# Mutating a minibinder against a TIGR01244 family phosphatase

The target is a TIGR01244 family phosphatase from Aurantiacibacter, or possibly one domain of it.

Target sequence: MEPTKLSETLSVAGQVTAEEVEQLAEAGFKSIICNRPDDEEPGQPDFADIAAAAQAQGMEVRHIPVDAMHPVEMQKDEFARALAEMPAPVLAYCRTGNRCTMLHHAVSG

Starting binder sequence: QQPTAEERSEFLEKQVRFFRRYRDAKRQGRAEEMAEEYDEFMAEARQYFDDADIRLAIRYVESEQ

In silico complex, binder last:
């Protein structure tokens, strides 16, 4: 997976694996935000497994899922608070990075 | 073949602008004037995003104050 940098503090990506979390820590990322609900696709890593991998690396992790029931306009304030509170640099992910990018647009104005 | 993450990010900005124009036209009762342009835009957008993501973008644009 290759993160796309959207700001000095935020990069986005598609779905990450537990192995990739270790690589993100090695690259200097301090925090992960997951914008993907669990169980969107067969074989999708559970958020809990990604969170465990992140915590094992000393990273902070939050789950702020976005979907039709929890759309961008509902979740954007929590996303903004997470970006303000969590140590940078932050990696946000969903299936493709698109929902993360939409949240970024929503909070950056 | 597949767009890069940077290309998707650039297209998202174009997509937000297009859906704002369409939203405004729809609110003025002029959506039919854009029907062909809308269909062409949607075909282009599907090269970058799946339908669920596009619907989330539309919904966000319609929710803006």
């Amino acid at each position: 997976m290759e993160p796309t940098k959207l700001s000095e503090t935020l990069s986005v990506a598609g779905q990450v694996t537990a192995e990739e979390v270790e690589q993100l820590a090695e690259a200097g990322f301090k925090s992960i935000i997951c914008n993907r609900p669990d169980d969107e696709e067969p074989g999708q890593p559970d958020f809990a497994d990604i969170a465990a991998a992140a915590q094992a690396q000393g990273m902070e992790v939050r789950h702020i899922p976005v979907d039709a029931m929890h759309p961008v306009e509902m979740q954007k304030d929590e996303f903004a608070r997470a970006l303000a509170e969590m140590p940078a640099p932050v990696l946000a992910y969903c299936r493709t990075g698109n929902r993360c990018t939409m949240l970024h647009h929503a909070v950056s104005g | 073949q597949q767009p890069t993450a940077e290309e998707r990010s650039e297209f998202l900005e174009k997509q937000v602008r297009f859906f704002r124009r369409y939203r405004d036209a729809k609110r003025q009762g002029r959506a039919e004037e854009m029907a062909e342009e809308y269909d062409e835009f949607m075909a282009e957008a599907r090269q970058y995003f799946d339908d669920a993501d596009i619907r989330l973008a539309i919904r966000y644009v319609e929710s803006e104050q």

All structures and binding outcomes here are computed predictions, and none is measured in an assay.

## 1. Mutant A5N, Y60G, S63K

Is this mutant predicted to improve on the starting design?

Prediction: No, it is a step backward. Originally, binder Y60 rests against target V72, E73 and A106, while binder A5 and S63 touch target T4 and E73, respectively. The mutant cannot be placed reliably on the target. Glycine removes the aromatic ring and may loosen helix 3, although the other mutations could share the blame.

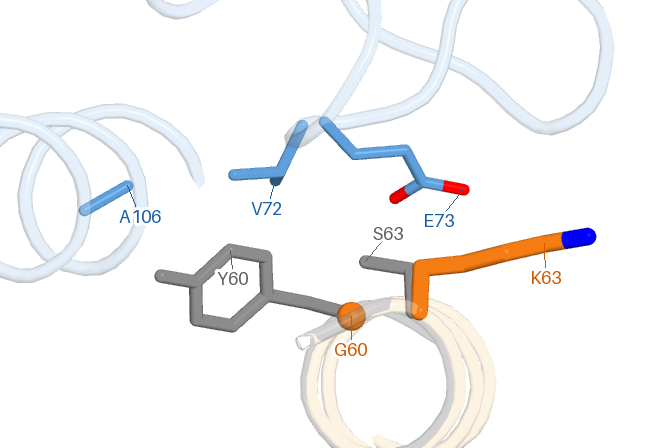
Y60G and S63K overlaid on the earlier pose near target V72, E73 and A106, with old side chains gray, new ones orange and target residues blue. Throughout, dashed lines are the polar contacts of just the one model drawn; a bond that most other predictions lack is treated as absent in the text.

## 2. Mutant A5I, R59W, S63E

Would this mutant be expected to lose grip on the target?

Prediction: Yes, its modelled grip loosens, and its position becomes uncertain. Binder R59 normally forms a salt bridge with target E73, hydrogen-bonds to the backbone of target A68 and lies against target P71. Tryptophan cannot supply the charge, and S63E may add repulsion beside that same target glutamate.

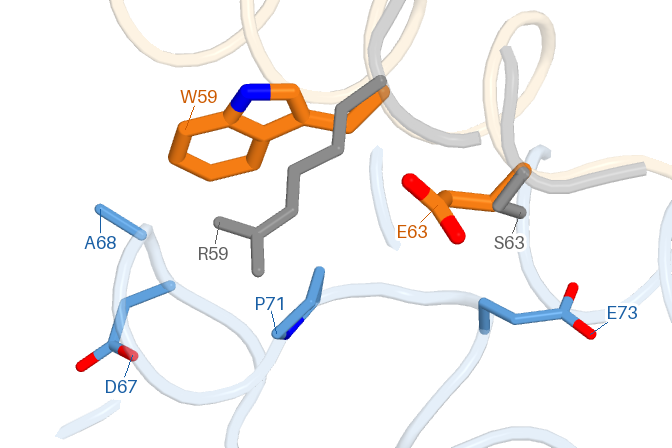
R59W and S63E with target D67, A68, P71 and E73.

## 3. Mutant R20E, F49P

How would these mutations change the interaction?

Prediction: They are expected to weaken it. In the running best, binder R20 has no lasting target contact, while F49, in the loop before helix 3, leans on target N98. Proline might distort that loop, but the mutant yields no dependable complex in which to check.

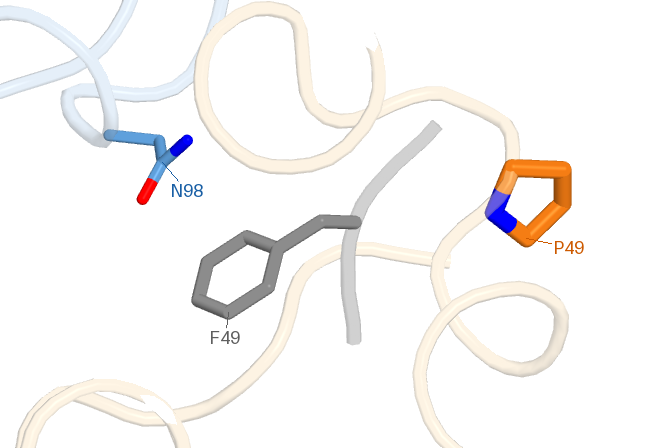
F49P overlaid on the earlier pose beside target N98.

## 4. Mutant E6S, R8N, F49Y, R59Q

Is this combination predicted to improve on the running best?

Prediction: No, it does worse, with no clear binding arrangement. Beforehand, binder E6 and R8 only graze target T4 and T96, and binder F49 meets target N98. Glutamine at binder position 59 can still donate hydrogen bonds but cannot keep the salt bridge to target E73, one plausible cost among these changes.

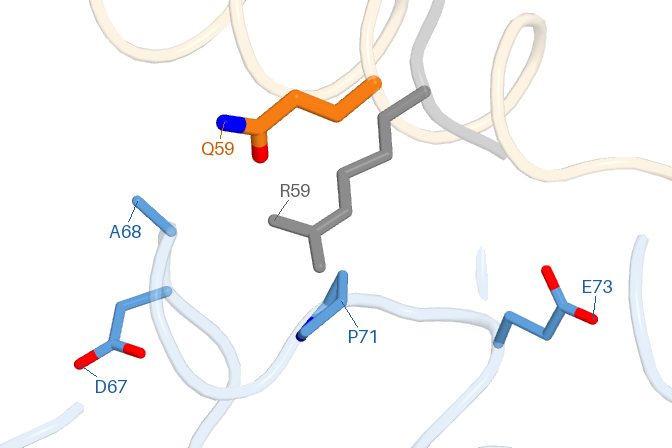
R59Q with target D67, A68, P71 and E73.

## 5. Mutant L12I, F49M, L56Y

Would the binder's predicted grip suffer from these mutations?

Prediction: Yes, it is expected to loosen. Binder L56 sits among target D67, P71, R99 and M102, where a bulkier tyrosine may not fit. The binder residues against target T101 and M102 (L12) and target N98 (F49) also change, and without a trustworthy placement the cause stays open.

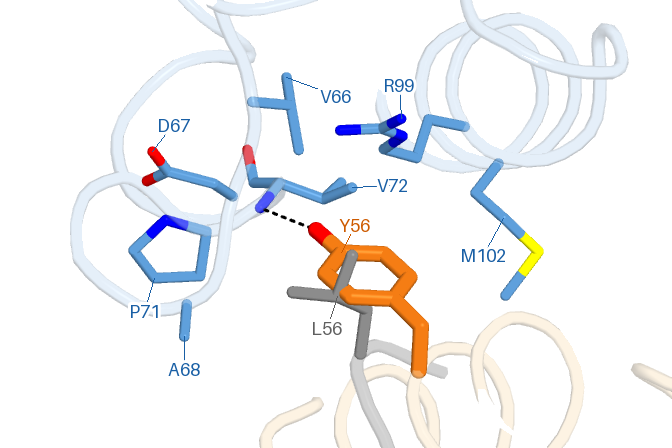
L56Y amid target residues including D67, P71, R99 and M102.

## 6. Mutant A5T, E6R, L12I, E64Q

What would this set do to the interaction?

Prediction: It strengthens the computed interaction, and all four mutations enter the running best. Binder T5 now touches target V12 rather than T4, while binder R6 settles against target T4 and hydrogen-bonds to it through its own backbone. Binder I12 keeps leucine's contacts with target T101 and M102, and binder Q64 has no steady partner.

Nearby, binder R8 gains packing against target T96, and binder S9 a hydrogen bond to target T101. Helix 1 seems better seated, though no single mutation can claim the credit.

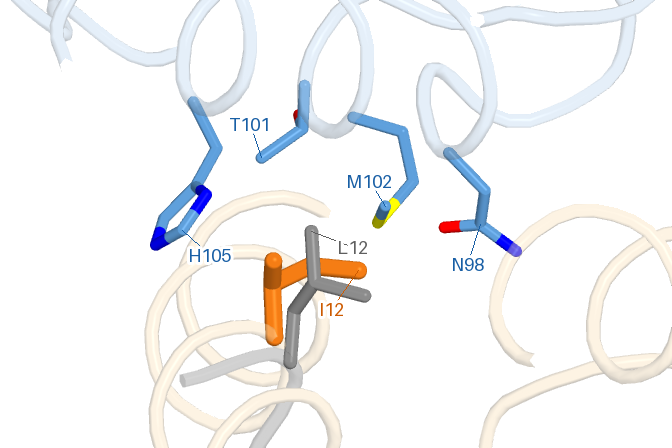
L12I with target N98, T101, M102 and H105.

## 7. Mutant S9A, F41V

Is this pair predicted to be an improvement?

Prediction: No, it is a large step backward, leaving no reliable bound structure. Alanine lacks the hydroxyl that links binder S9 to target T101. Binder F41, in helix 2, has no regular contact with the target, so shrinking it might affect the binder's own packing. This mutant cannot separate the two effects.

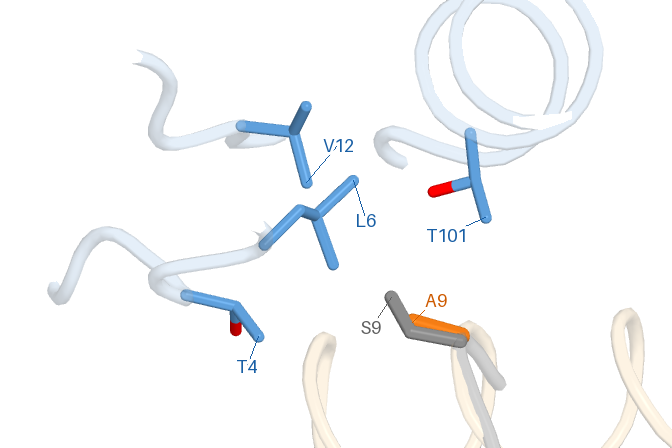
S9A with target T4, L6, V12 and T101.

## 8. Mutant S9A, R20E

Would this mutant be expected to lose grip?

Prediction: No, its predicted grip tightens, and both mutations are kept. Binder A9 gives up the hydrogen bond and only brushes target L6 and T101, while binder E20 loses arginine's faint contact with target H105. These contacts do not explain the gain. The serine's bond is evidently dispensable here, and since both mutations appear in earlier losing mutants, context seems to matter.

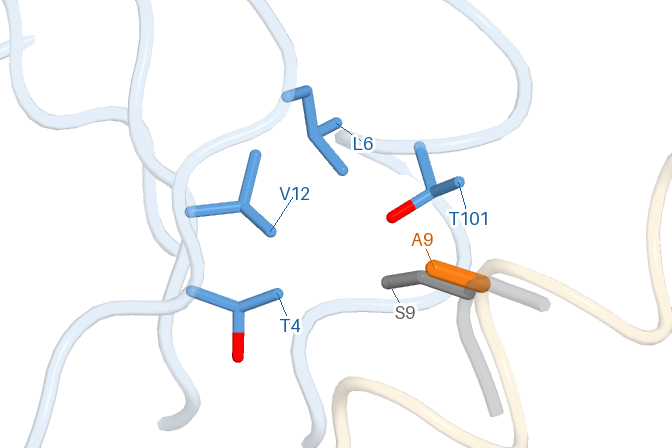
S9A beside target T4, L6, V12 and T101.

## 9. Mutant S63H, Q64Y

How would these mutations near the binder's C-terminus change the interaction?

Prediction: They greatly weaken the modelled interaction. Binder H63 touches target E73 as serine does. Binder Y64 replaces a glancing contact with target K76 by packing against target E73 and K76 and hydrogen-bonding to the E73 backbone. The contacts do not account for the loss, and show that adding interactions need not improve a design.

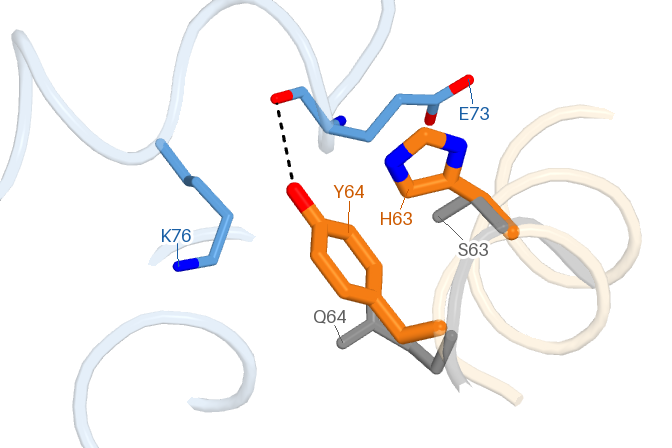
Q64Y and S63H with target E73 and K76.

## 10. Mutant I12W, L56Y, Y60I

Is this mutant predicted to surpass the running best?

Prediction: No, it falls far behind and finds no convincing position. In the running best, binder I12 meets target T101 and M102, binder L56 meets target P71 and R99, and binder Y60 covers target V72, E73, M102 and A106. Enlarging two side chains and shrinking the third probably spoils the fit, even though all remain largely hydrophobic.

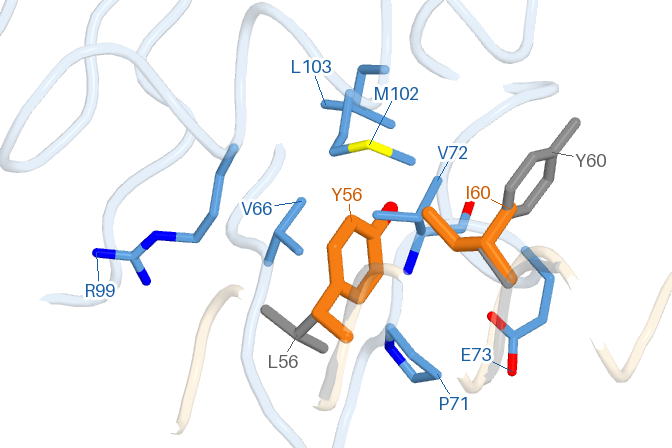
L56Y and Y60I overlaid on the earlier pose near target P71, V72, E73, R99 and M102.

## 11. Mutant A9G, I12V, D53S

Would these mutations loosen the predicted grip?

Prediction: Yes, the computed grip loosens sharply. Binder G9 loses alanine's light contacts, and V12 keeps target T101 but loses target M102. Binder S53, like aspartate, hydrogen-bonds to target N98, and adds packing and a backbone bond there.

Elsewhere, new hydrogen bonds reach target E2, T4 and N98, but binder D50 loses its salt bridge to target R95, and binder R6 and R59 lose packing against target T4 and E73. The added bonds apparently cannot repay the lost packing and charge pairing.

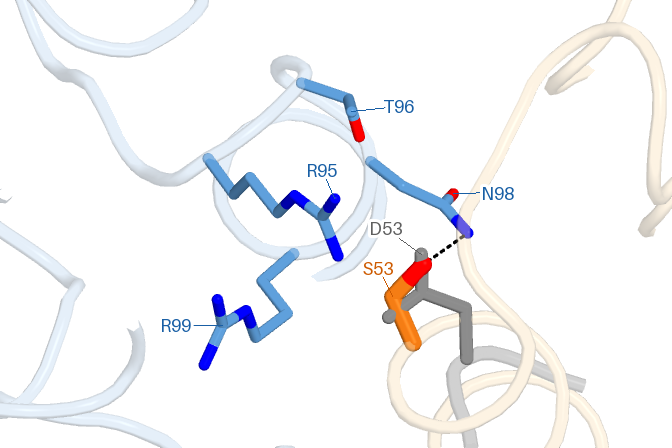
D53S with target R95, T96, N98 and R99.

## 12. Mutant D50N, R59N

How would two asparagines change the interaction?

Prediction: They are expected to weaken it. Binder D50 and R59 form salt bridges with target R95 and E73, whereas the neutral replacements barely reach those partners. Contacts with target A68 and P71 also disappear, although binder I12 gains target H105. At least one of the two charged side chains probably matters.

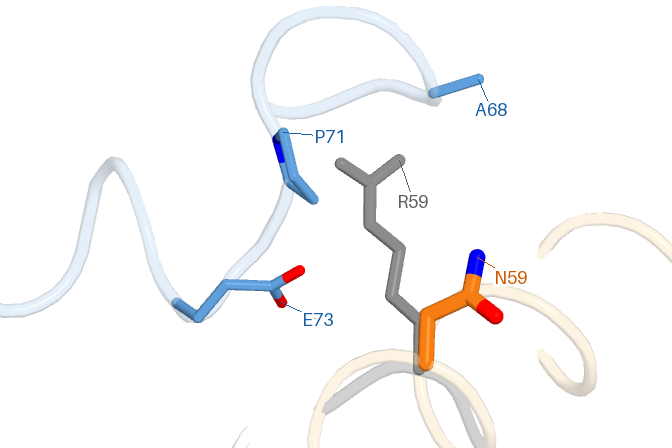
R59N with target A68, P71 and E73.

## 13. Mutant V16L, E33P, R46P

Is this trio predicted to improve on the running best?

Prediction: Yes, it is an improvement, and all three carry forward. Binder L16 lies against target M102 and H105 as valine does, but has a longer reach. Binder E13 gains packing and E20 a hydrogen bond with target H105. Binder I12 gains target N98, while it and Y60 lose target M102.

A better fit around target H105 may explain the gain. Neither helix 2 position engages the target before or after, but prolines can reshape a helix, so leucine cannot take sole credit.

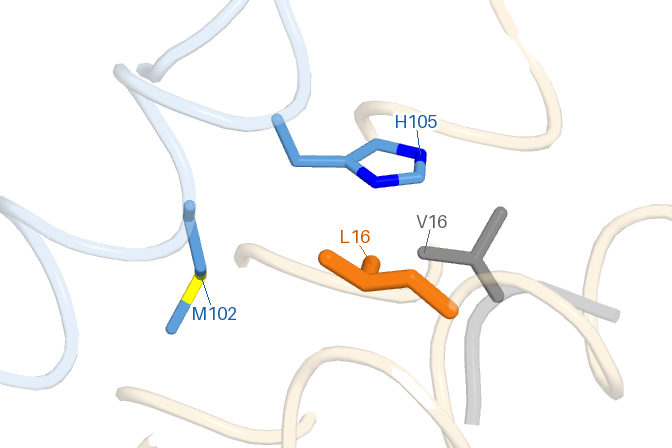
V16L with target M102 and H105.

## 14. Mutant Q15M, F19M, F41V

Would this mutant be expected to hold the target less firmly?

Prediction: No, its modelled hold tightens, and it becomes the running best. None of these binder positions keeps contact with the target before or after, so any benefit is presumably indirect, perhaps through packing between the binder's helices. F41V, part of the large loss in mutant 7, is acceptable in this setting.

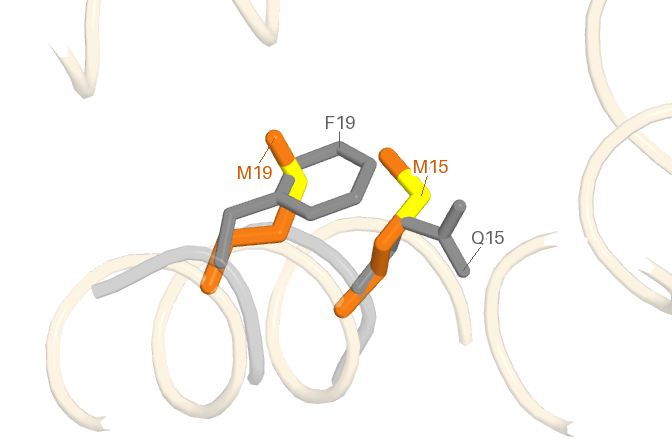
Q15M and F19M, with no target residue near enough to draw.

## 15. Mutant F49A, D51K

What would this pair do to the interaction?

Prediction: It is computed to strengthen it, and both mutations are kept. Binder A49 only skims target N98, where phenylalanine packs against it, and binder position 51 still has no steady target partner. Binder R8 now reaches target N98, and binder E13 reaches target T101. Removing the ring may let helix 1 settle, though the charge reversal could also contribute.

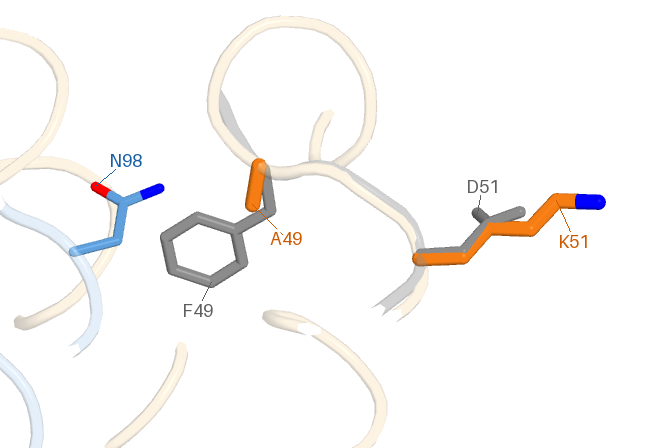
F49A and D51K with target N98.

## 16. Mutant Y48K, Y60I

Is replacing these tyrosines predicted to be an improvement?

Prediction: No, it is a large setback, with no credible placement. Binder Y48 bonds to target N98 through its backbone, which lysine could in principle also do. Binder Y60 spans target V72, E73 and A106, a patch that isoleucine may be too short to cover. That fits mutants 1 and 10, although none changes Y60 alone.

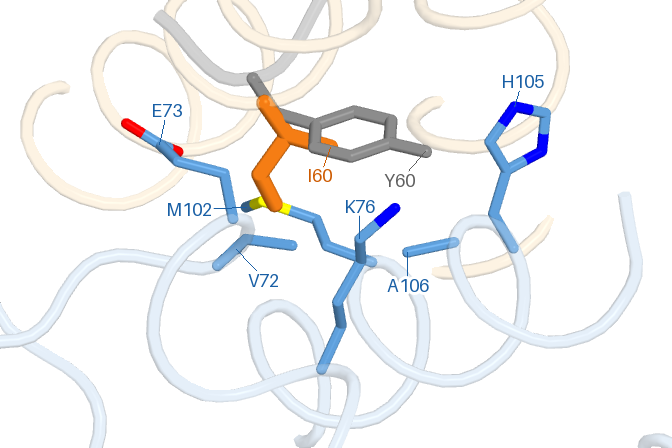
Y60I overlaid on the earlier pose near target V72, E73, M102 and A106.

## 17. Mutant L16R, E20R, L56E, R59M

Would this mutant be expected to lose grip?

Prediction: Yes, its predicted grip loosens greatly, and its bound position is unresolved. Charges replace binder L16, against target M102 and H105, and binder L56, against target V66, P71 and R99. Burying them is probably costly. E20R also replaces a hydrogen-bond partner of target H105, and R59M removes the charge paired with target E73.

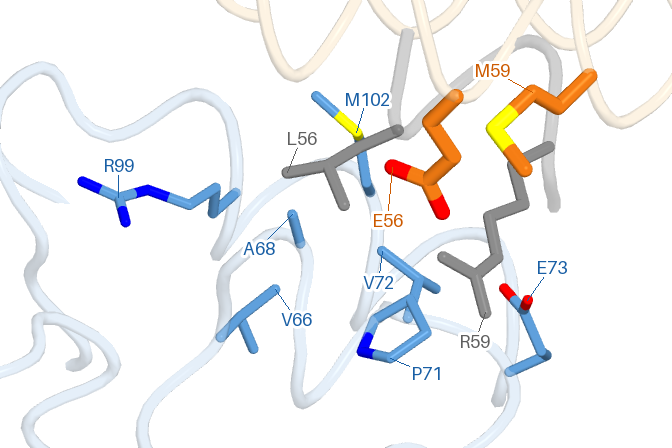
L56E and R59M overlaid on the earlier pose near target V66, A68, P71, E73 and R99.

## The resulting design and what the target wants

The overall best is mutant 15, predicted to be far better than the starting design.

Final binder sequence: QQPTTRERAEFIEKMLRFMERYRDAKRQGRAEPMAEEYDEVMAEAPQYADKADIRLAIRYVESQQ

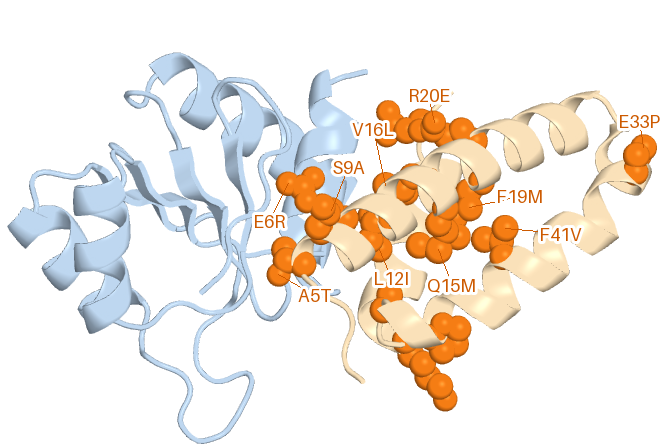
The final complex, with the target pale blue, the binder pale orange and side chains that differ from the start as orange spheres.

Because every mutant combines mutations, preferences at single positions are inferences. On binder helix 1, the predictions favor T5 and R6 against target V12 and T4, and binder R8 against target T96 and N98. They favor medium aliphatic side chains, binder I12 and L16, over target T101, M102 and H105, with binder glutamates E13 and E20 hydrogen-bonding to that histidine.

Around the binder's loop, they favor keeping the Y48 backbone and D53 bonded to target N98 and an acidic D50 opposite target R95, while a small residue suffices at binder position 49. On helix 3, they favor a compact hydrophobic L56 against target V66, P71 and R99, a positive R59 reaching target E73 and the A68 backbone, and an aromatic Y60 across target V72, E73 and A106. Beside target E73, they favor keeping binder S63 small.

The predictions argue against neutralizing the salt bridges, putting charges at binder positions 16 or 56, removing the ring at 60, or adding bulk at 12, 56, 63 or 64.